Biochemist: What surface does the binder cover on this Azospirillum flagellar protein?

The target sequence is: MPLKFVLRPNEKVIINGAVIGAGDRPGSFFLYNTANFLRGREVLKEEQIDCIEKKLYFVIQLIYIFPEDAVLNLQRFAAILAETRDARPDCSEDLNEIERLVEARNHYRALKICRKMFKGGSETAPSVEGASENPGVDPAP

The starting 67-residue minibinder is: SSEDEEIYKKVDKLIERAREGDDPEEIREEFYELFREARKSGSSNPLSYVQRMFLKFLPYLLDREDQ

In silico complex, binder last:
């Protein structure tokens, strides 16, 4: 079955590097194949990078959005990951999981863990809960 | 190199046009063209710059509502 997802009015998403929007009215869409999908609220802007954890998030975001350039961006990821291990030895477990997820091409989950790191791991970090837990998955049939 | 510098100049001009409120679809399409040029160059620096600048303006494109 195709995956259904809904965009709110004026909501846009990036899908494999393309920007798609619903316009002034909500739009329902069907995704017939797996795609790398990110909502606008999940995009970290370069000017928002004020710590090493956000720098790490940013490079994982690049890998996720630009899969054809993964060789370049994985080299950067390795360098930034090493820098982050040095700066945050207290986050070693999370960093190991991020590395494992990136290696497994589960970039979206790696982004979620990384976001918790710069939010301090607080109990209710605003994140993707306003959208499907899995990008492109409608929680209800 | 001078090819790299040409790509940097084109990205800088594109950013200026985006700040001036040019059509988001034109901006996105020109980024696609800059990606193609940067990938052909064989150097990682121009591609990195294009990627970072695209992500700098992506939230603008996604949040801009097309008003």
């Amino acid at each position: 079955m195709p995956l259904k997802f809904v965009l709110r009015p004026n909501e846009k998403v990036i899908i494999n590097g393309a920007v798609i929007g619903a316009g002034d009215r909500p739009g329902s869409f069907f995704l017939y194949n797996t795609a790398n999908f990110l909502r606008g609220r999940e995009v970290l802007k370069e000017e928002q990078i004020d710590c090493i954890e956000k720098k790490l998030y940013f490079v994982i975001q690049l890998i996720y959005i630009f899969p054809e350039d993964a060789v370049l961006n994985l080299q950067r990821f390795a360098a930034i990951l090493a820098e982050t291990r040095d700066a945050r030895p207290d986050c070693s477990e999370d960093l190991n999981e991020i590395e494992r997820l990136v290696e497994a091409r589960n970039h979206y989950r790696a982004l979620k863990i990384c976001r918790k790191m710069f939010k301090g791991g607080s109990e209710t970090a605003p994140s993707v809960e306003g959208a499907s837990e899995n990008p492109g998955v409608d929680p209800a049939p | 190199s001078s090819e790299d510098e040409e790509i940097y100049k084109k990205v800088d001009k594109l950013i200026e046009r985006a700040r001036e409120g040019d059509d988001p679809e034109e901006i996105r399409e020109e980024f696609y063209e800059l990606f193609r040029e940067a990938r052909k160059s064989g150097s990682s620096n121009p591609l990195s710059y294009v990627q970072r600048m695209f992500l700098k303006f992506l939230p603008y494109l996604l949040d801009r509502e097309d008003q």

Structural biologist: The site spans strands, helices and loops, mixing hydrophobic and charged side chains. All structures and binding effects discussed here are computed predictions, not experimental measurements.

Biochemist: What does the first trial, p.Asp66Asn at the end of binder helix 3, do?

Structural biologist: It is expected to give a stronger binder and becomes the current lead. The starting design has no reliable placement, and Asn66 makes no consistent target contact, so contacts don't explain the gain.

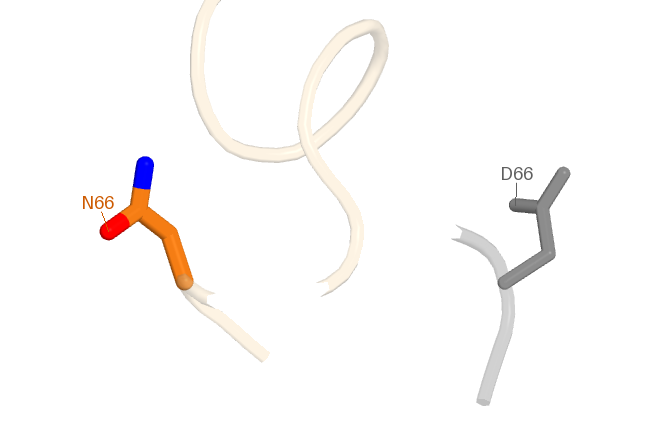
The p.Asp66Asn edit (old side chain gray, new orange), with the old binder overlaid on the new pose and no target residue (otherwise blue) close enough to draw. In every panel, a dashed line is a polar contact in that particular model; the text goes by what most predictions agree on, which may be fewer bonds.

Biochemist: And p.Phe54Thr, midway along that helix?

Structural biologist: A much weaker binder is expected. Phe54 rests against target Phe66, whereas with threonine the binder has no dependable placement. The small polar residue probably cannot replace the ring's packing.

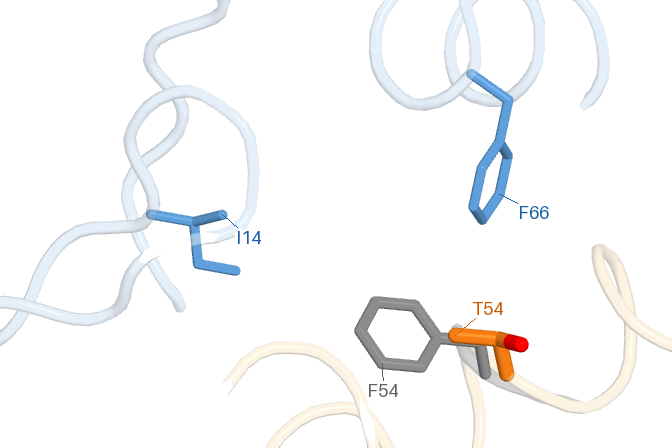
The p.Phe54Thr edit with target Ile14 and Phe66.

Biochemist: What about p.Pro59Ile, also in helix 3?

Structural biologist: This is expected to be a much stronger binder, and it becomes the current lead. Proline touches target Lys45; isoleucine also reaches Val43. Binder Leu58 and Leu62 gain packing against target Val19 and Val43 respectively, and binder Asp63 forms a salt bridge with Lys45, although binder Gln51, Arg52 and Leu55 lose some contacts. Replacing proline plausibly regularizes the helix while adding hydrophobic surface.

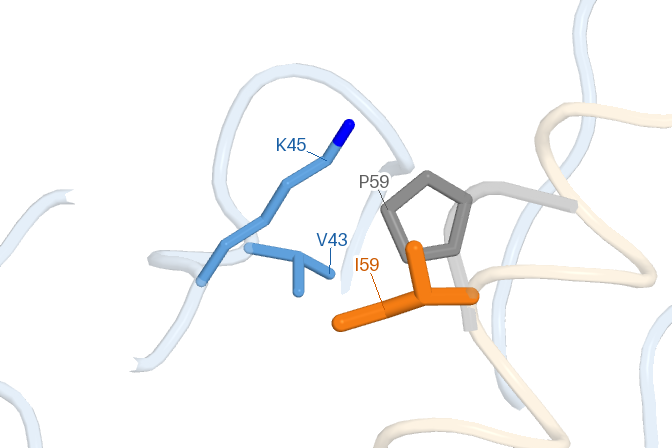
The p.Pro59Ile edit with target Val43 and Lys45.

Biochemist: How does p.Leu55Tyr fare, a turn earlier?

Structural biologist: It is expected to be a far weaker binder. Leucine meets target Phe58; tyrosine adds Gln61, Leu62 and Phe66 of the target, hydrogen bonding to Gln61. Yet amid other shifts, binder Arg39, Leu47 and Arg52 lose contacts, suggesting that the larger ring unsettles the fit.

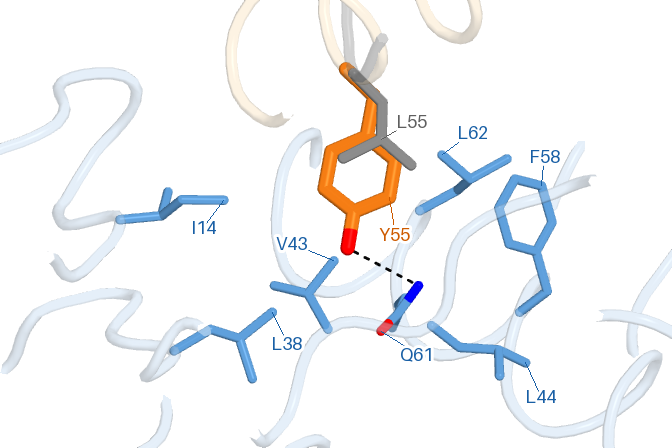
The p.Leu55Tyr edit with target residues including Phe58, Gln61 and Leu62.

Biochemist: And p.Leu47His, early in helix 3?

Structural biologist: The expectation is a weaker binder. Leucine lies against target Asp69 and Leu72. Histidine hydrogen bonds to Asp69 but gives up Leu72, and binder Arg39 loses its salt bridge to target Glu68. The new bond apparently cannot repay those losses.

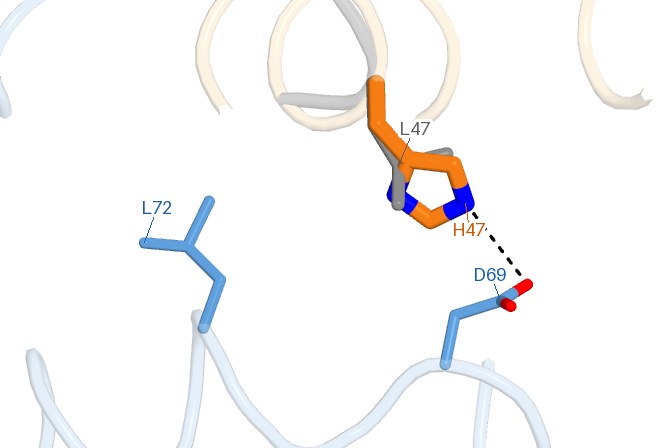
The p.Leu47His edit with target Asp69 and Leu72.

Biochemist: What happens with p.Leu62Met, late in that helix?

Structural biologist: Expected binding is about the same, so the current lead stays. Leucine nestles among target Lys12, Val13, Ile14, Val19, Gly40 and Val43, with a backbone hydrogen bond to Lys12. Methionine, also hydrophobic, keeps everything except Val13.

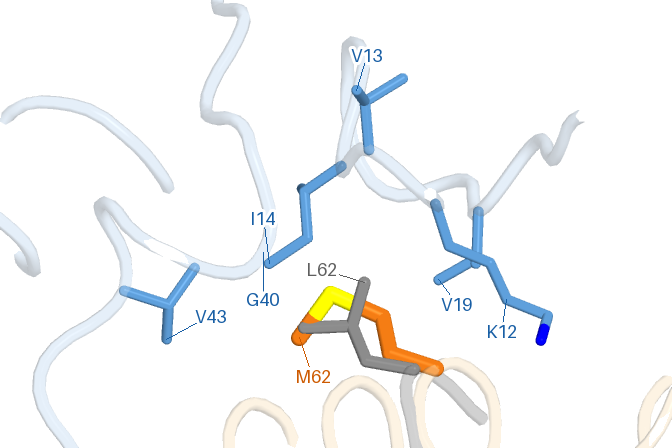
The p.Leu62Met edit with target Lys12, Val13, Ile14, Val19, Gly40 and Val43.

Biochemist: And next door, p.Asp63Pro?

Structural biologist: That design is expected to be a much weaker binder. The salt bridge to target Lys45 disappears, proline finds no lasting partner, and contacts rearrange elsewhere along the helix. Both the lost charge and backbone distortion may contribute.

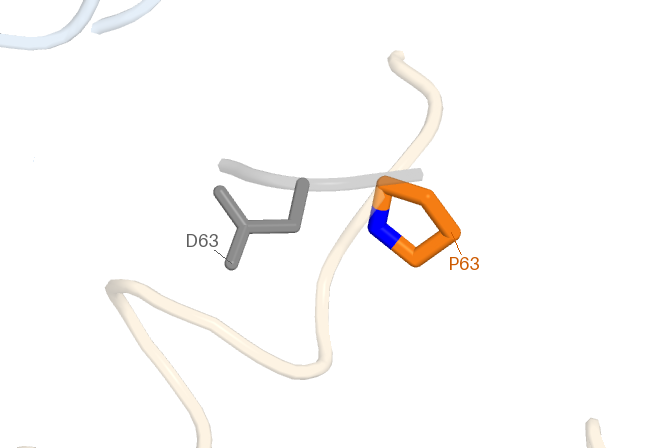
The p.Asp63Pro edit, with the old binder overlaid on the new pose and no target residue near enough to draw.

Biochemist: What does p.Phe54Tyr do?

Structural biologist: It is expected to be a comparable binder and is not kept. The ring still meets target Phe66, and an added hydrogen bond to the backbone of target Gly17 brings no evident benefit.

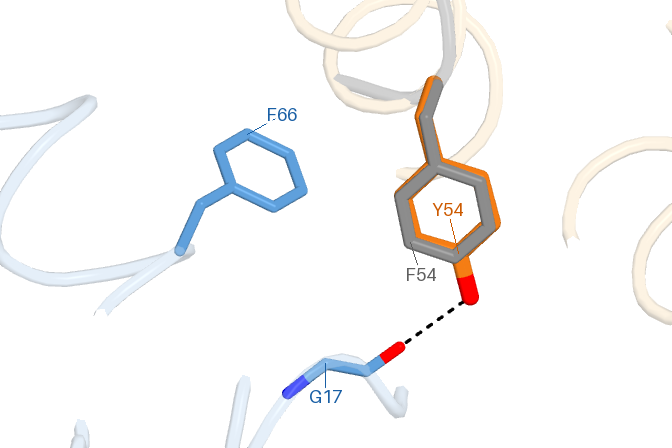
The p.Phe54Tyr edit with target Gly17 and Phe66.

Biochemist: How about p.Leu61Arg in helix 3?

Structural biologist: Here a weaker binder is expected. Both side chains touch target Val19, and binder Leu58 gains target Gly17, so lost contacts don't explain it. A charged group may suit valine's nonpolar surface less well.

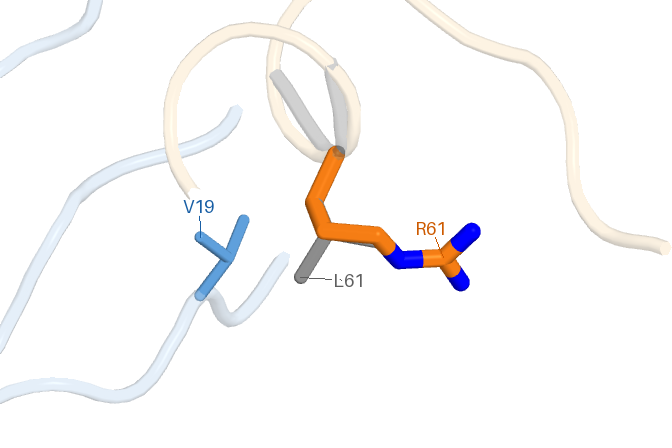
The p.Leu61Arg edit with target Val19.

Biochemist: And p.Arg64Ser, near the helix's end?

Structural biologist: Predicted binding hardly changes, and the current lead stands. Arginine only grazes target Lys12, while serine hydrogen bonds to it, as does the backbone of binder Leu61. Such bonds may merely replace bonds to water.

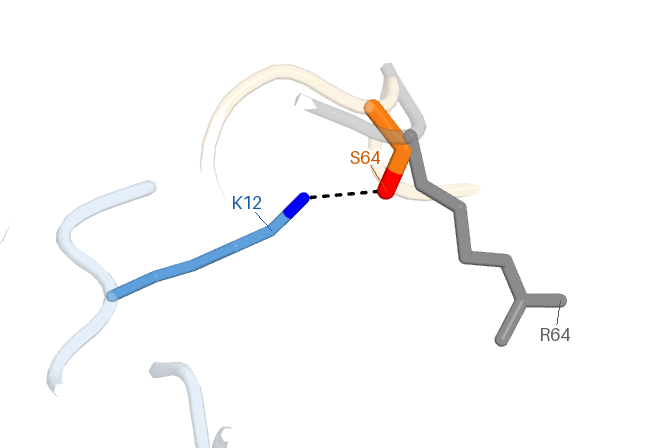
The p.Arg64Ser edit with target Lys12.

Biochemist: What comes of p.Leu61Asn?

Structural biologist: It is expected to be a weaker binder. Asparagine retains the contact with target Val19 and adds a backbone hydrogen bond to target Lys12. Taken with arginine, this suggests that the position prefers a hydrophobic side chain.

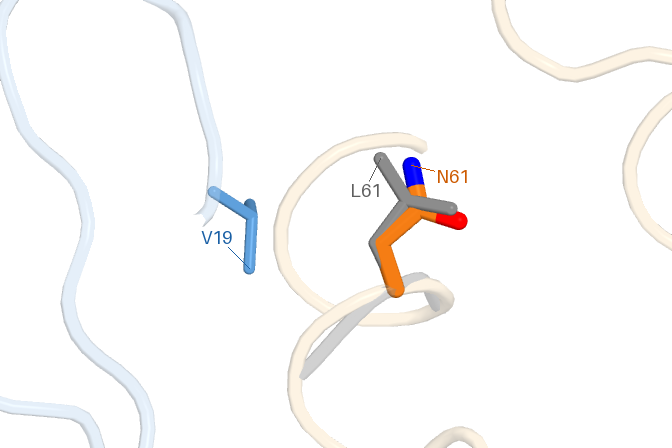
The p.Leu61Asn edit with target Val19.

Biochemist: And p.Gln51Phe, in helix 3?

Structural biologist: A far weaker binder is expected. Glutamine touches target Phe66 and hydrogen bonds to Asn73. Phenylalanine keeps Phe66 and reaches target Asp69 and Leu72 but forfeits that bond, while binder Phe35, Arg39 and Leu47 lose contacts. The ring probably crowds a spot suited to a slimmer, polar group.

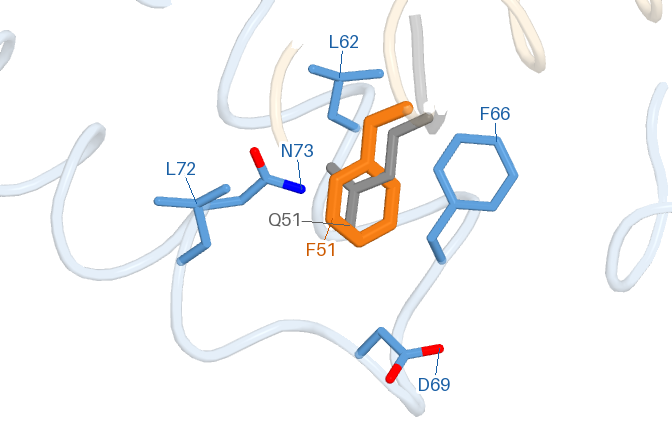
The p.Gln51Phe edit with target Leu62, Phe66, Asp69, Leu72 and Asn73.

Biochemist: Over in helix 2, what about p.Arg39Leu?

Structural biologist: This edit is expected to make a weaker binder. Arginine forms salt bridges with target Glu68 and Asp69; leucine just brushes Asp69, which binder Leu47 no longer touches. This acidic loop seems to favor a positive partner.

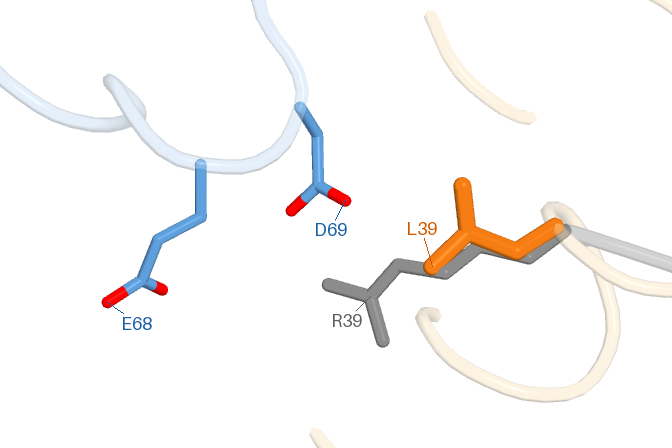
The p.Arg39Leu edit with target Glu68 and Asp69.

Biochemist: How does p.Phe54Asn compare with the current lead?

Structural biologist: It is expected to be a much weaker binder. Asparagine still touches target Phe66, as binder Leu55 and Leu58 now do, but binder Phe35 loses that contact and Arg39 loses target Glu68. With threonine and tyrosine, this points to a need for an aromatic ring.

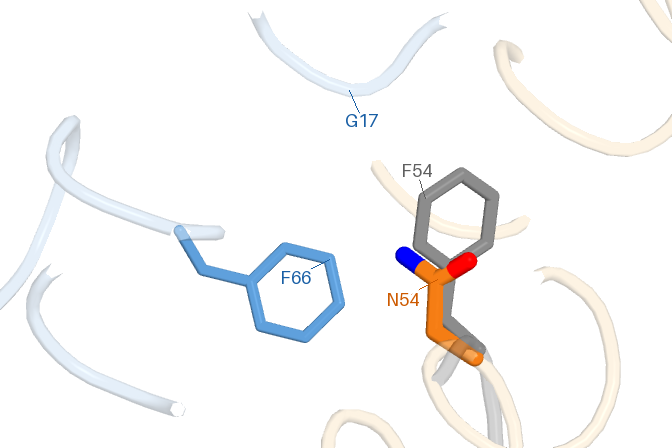
The p.Phe54Asn edit with target Gly17 and Phe66.

Biochemist: And p.Ser44Trp, at the start of helix 3?

Structural biologist: A binder of similar strength is expected, so serine stays. It skims target Leu72 and Arg76, whereas tryptophan lies against Val71 and Leu72. This edge apparently accepts bulk without rewarding it.

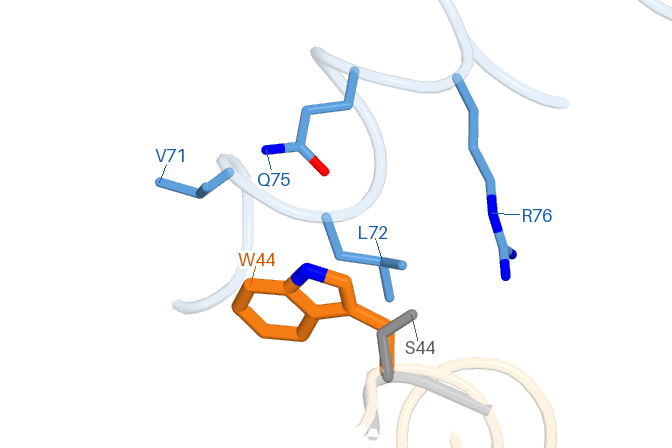
The p.Ser44Trp edit with target Val71, Leu72, Gln75 and Arg76.

Biochemist: What does p.Leu62Asp do?

Structural biologist: The result is expected to be a far weaker binder. Of leucine's target partners only Lys12 remains, without the backbone hydrogen bond. Unlike methionine, a short charged side chain is presumably ill suited to this hydrophobic patch.

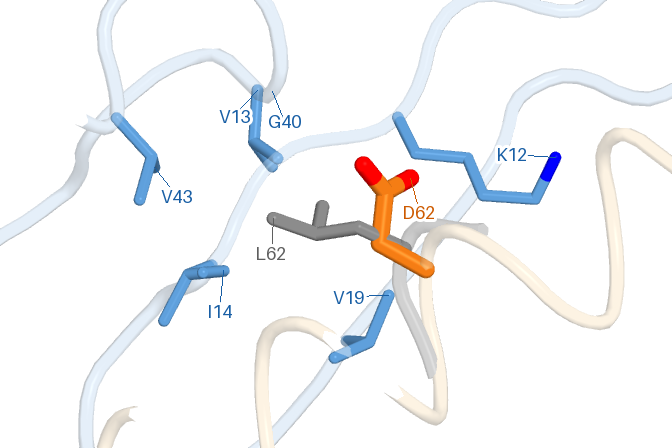
The p.Leu62Asp edit with target Lys12, Val13, Ile14, Val19, Gly40 and Val43.

Biochemist: And p.Arg39Met?

Structural biologist: It is expected to yield a weaker binder. Methionine loses the salt bridges and scarcely reaches target Asp69, and new contacts from binder Gln51 and Leu58 don't compensate. As with leucine, the missing charge is the likely cause.

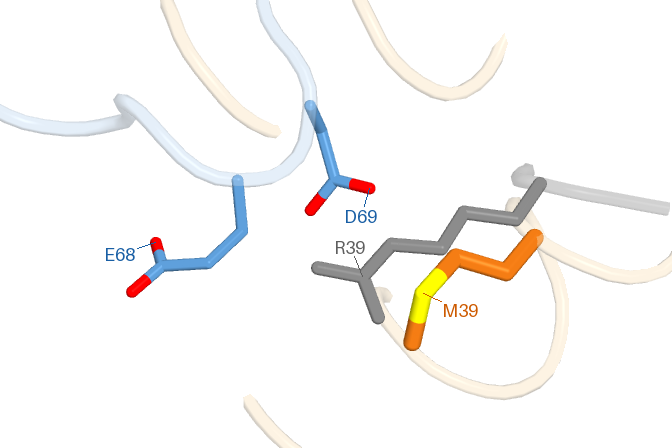
The p.Arg39Met edit with target Glu68 and Asp69.

Biochemist: Which design is best overall?

Structural biologist: The one carrying p.Pro59Ile and p.Asp66Asn, which is expected to be a much stronger binder than the start and has a confidently predicted interface.

Its sequence is: SSEDEEIYKKVDKLIERAREGDDPEEIREEFYELFREARKSGSSNPLSYVQRMFLKFLIYLLDRENQ

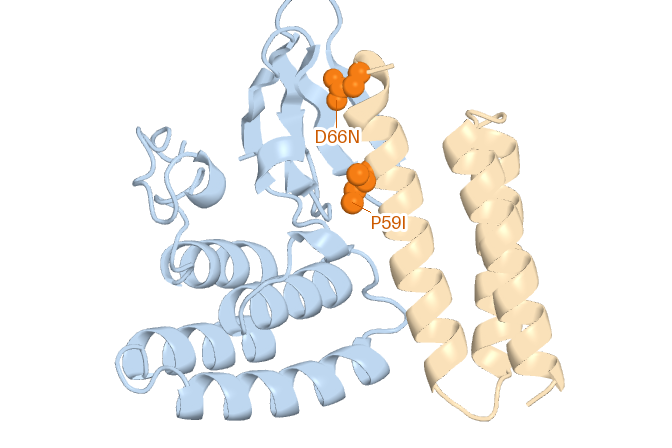
The final complex, with the target pale blue, the binder pale orange and side chains that differ from the start as orange spheres.

Biochemist: So what does this target want from a binder?

Structural biologist: The predictions favor a hydrophobic face on helix 3: binder Leu58, Ile59, Leu61 and leucine or methionine at 62 over target Ile14, Val19 and Val43, with binder Leu55 against target Phe58 and an aromatic residue at 54 against target Phe66. Around it they favor matched polar partners: binder Arg39 for target Glu68 and Asp69, binder Gln51 for target Asn73, and binder Asp63 for target Lys45. In the binder, they disfavor proline at 59 or 63, large rings at 51 or 55, losing the charge at 39, histidine at 47, small polar residues at 54, and polar or charged ones at 61 or 62.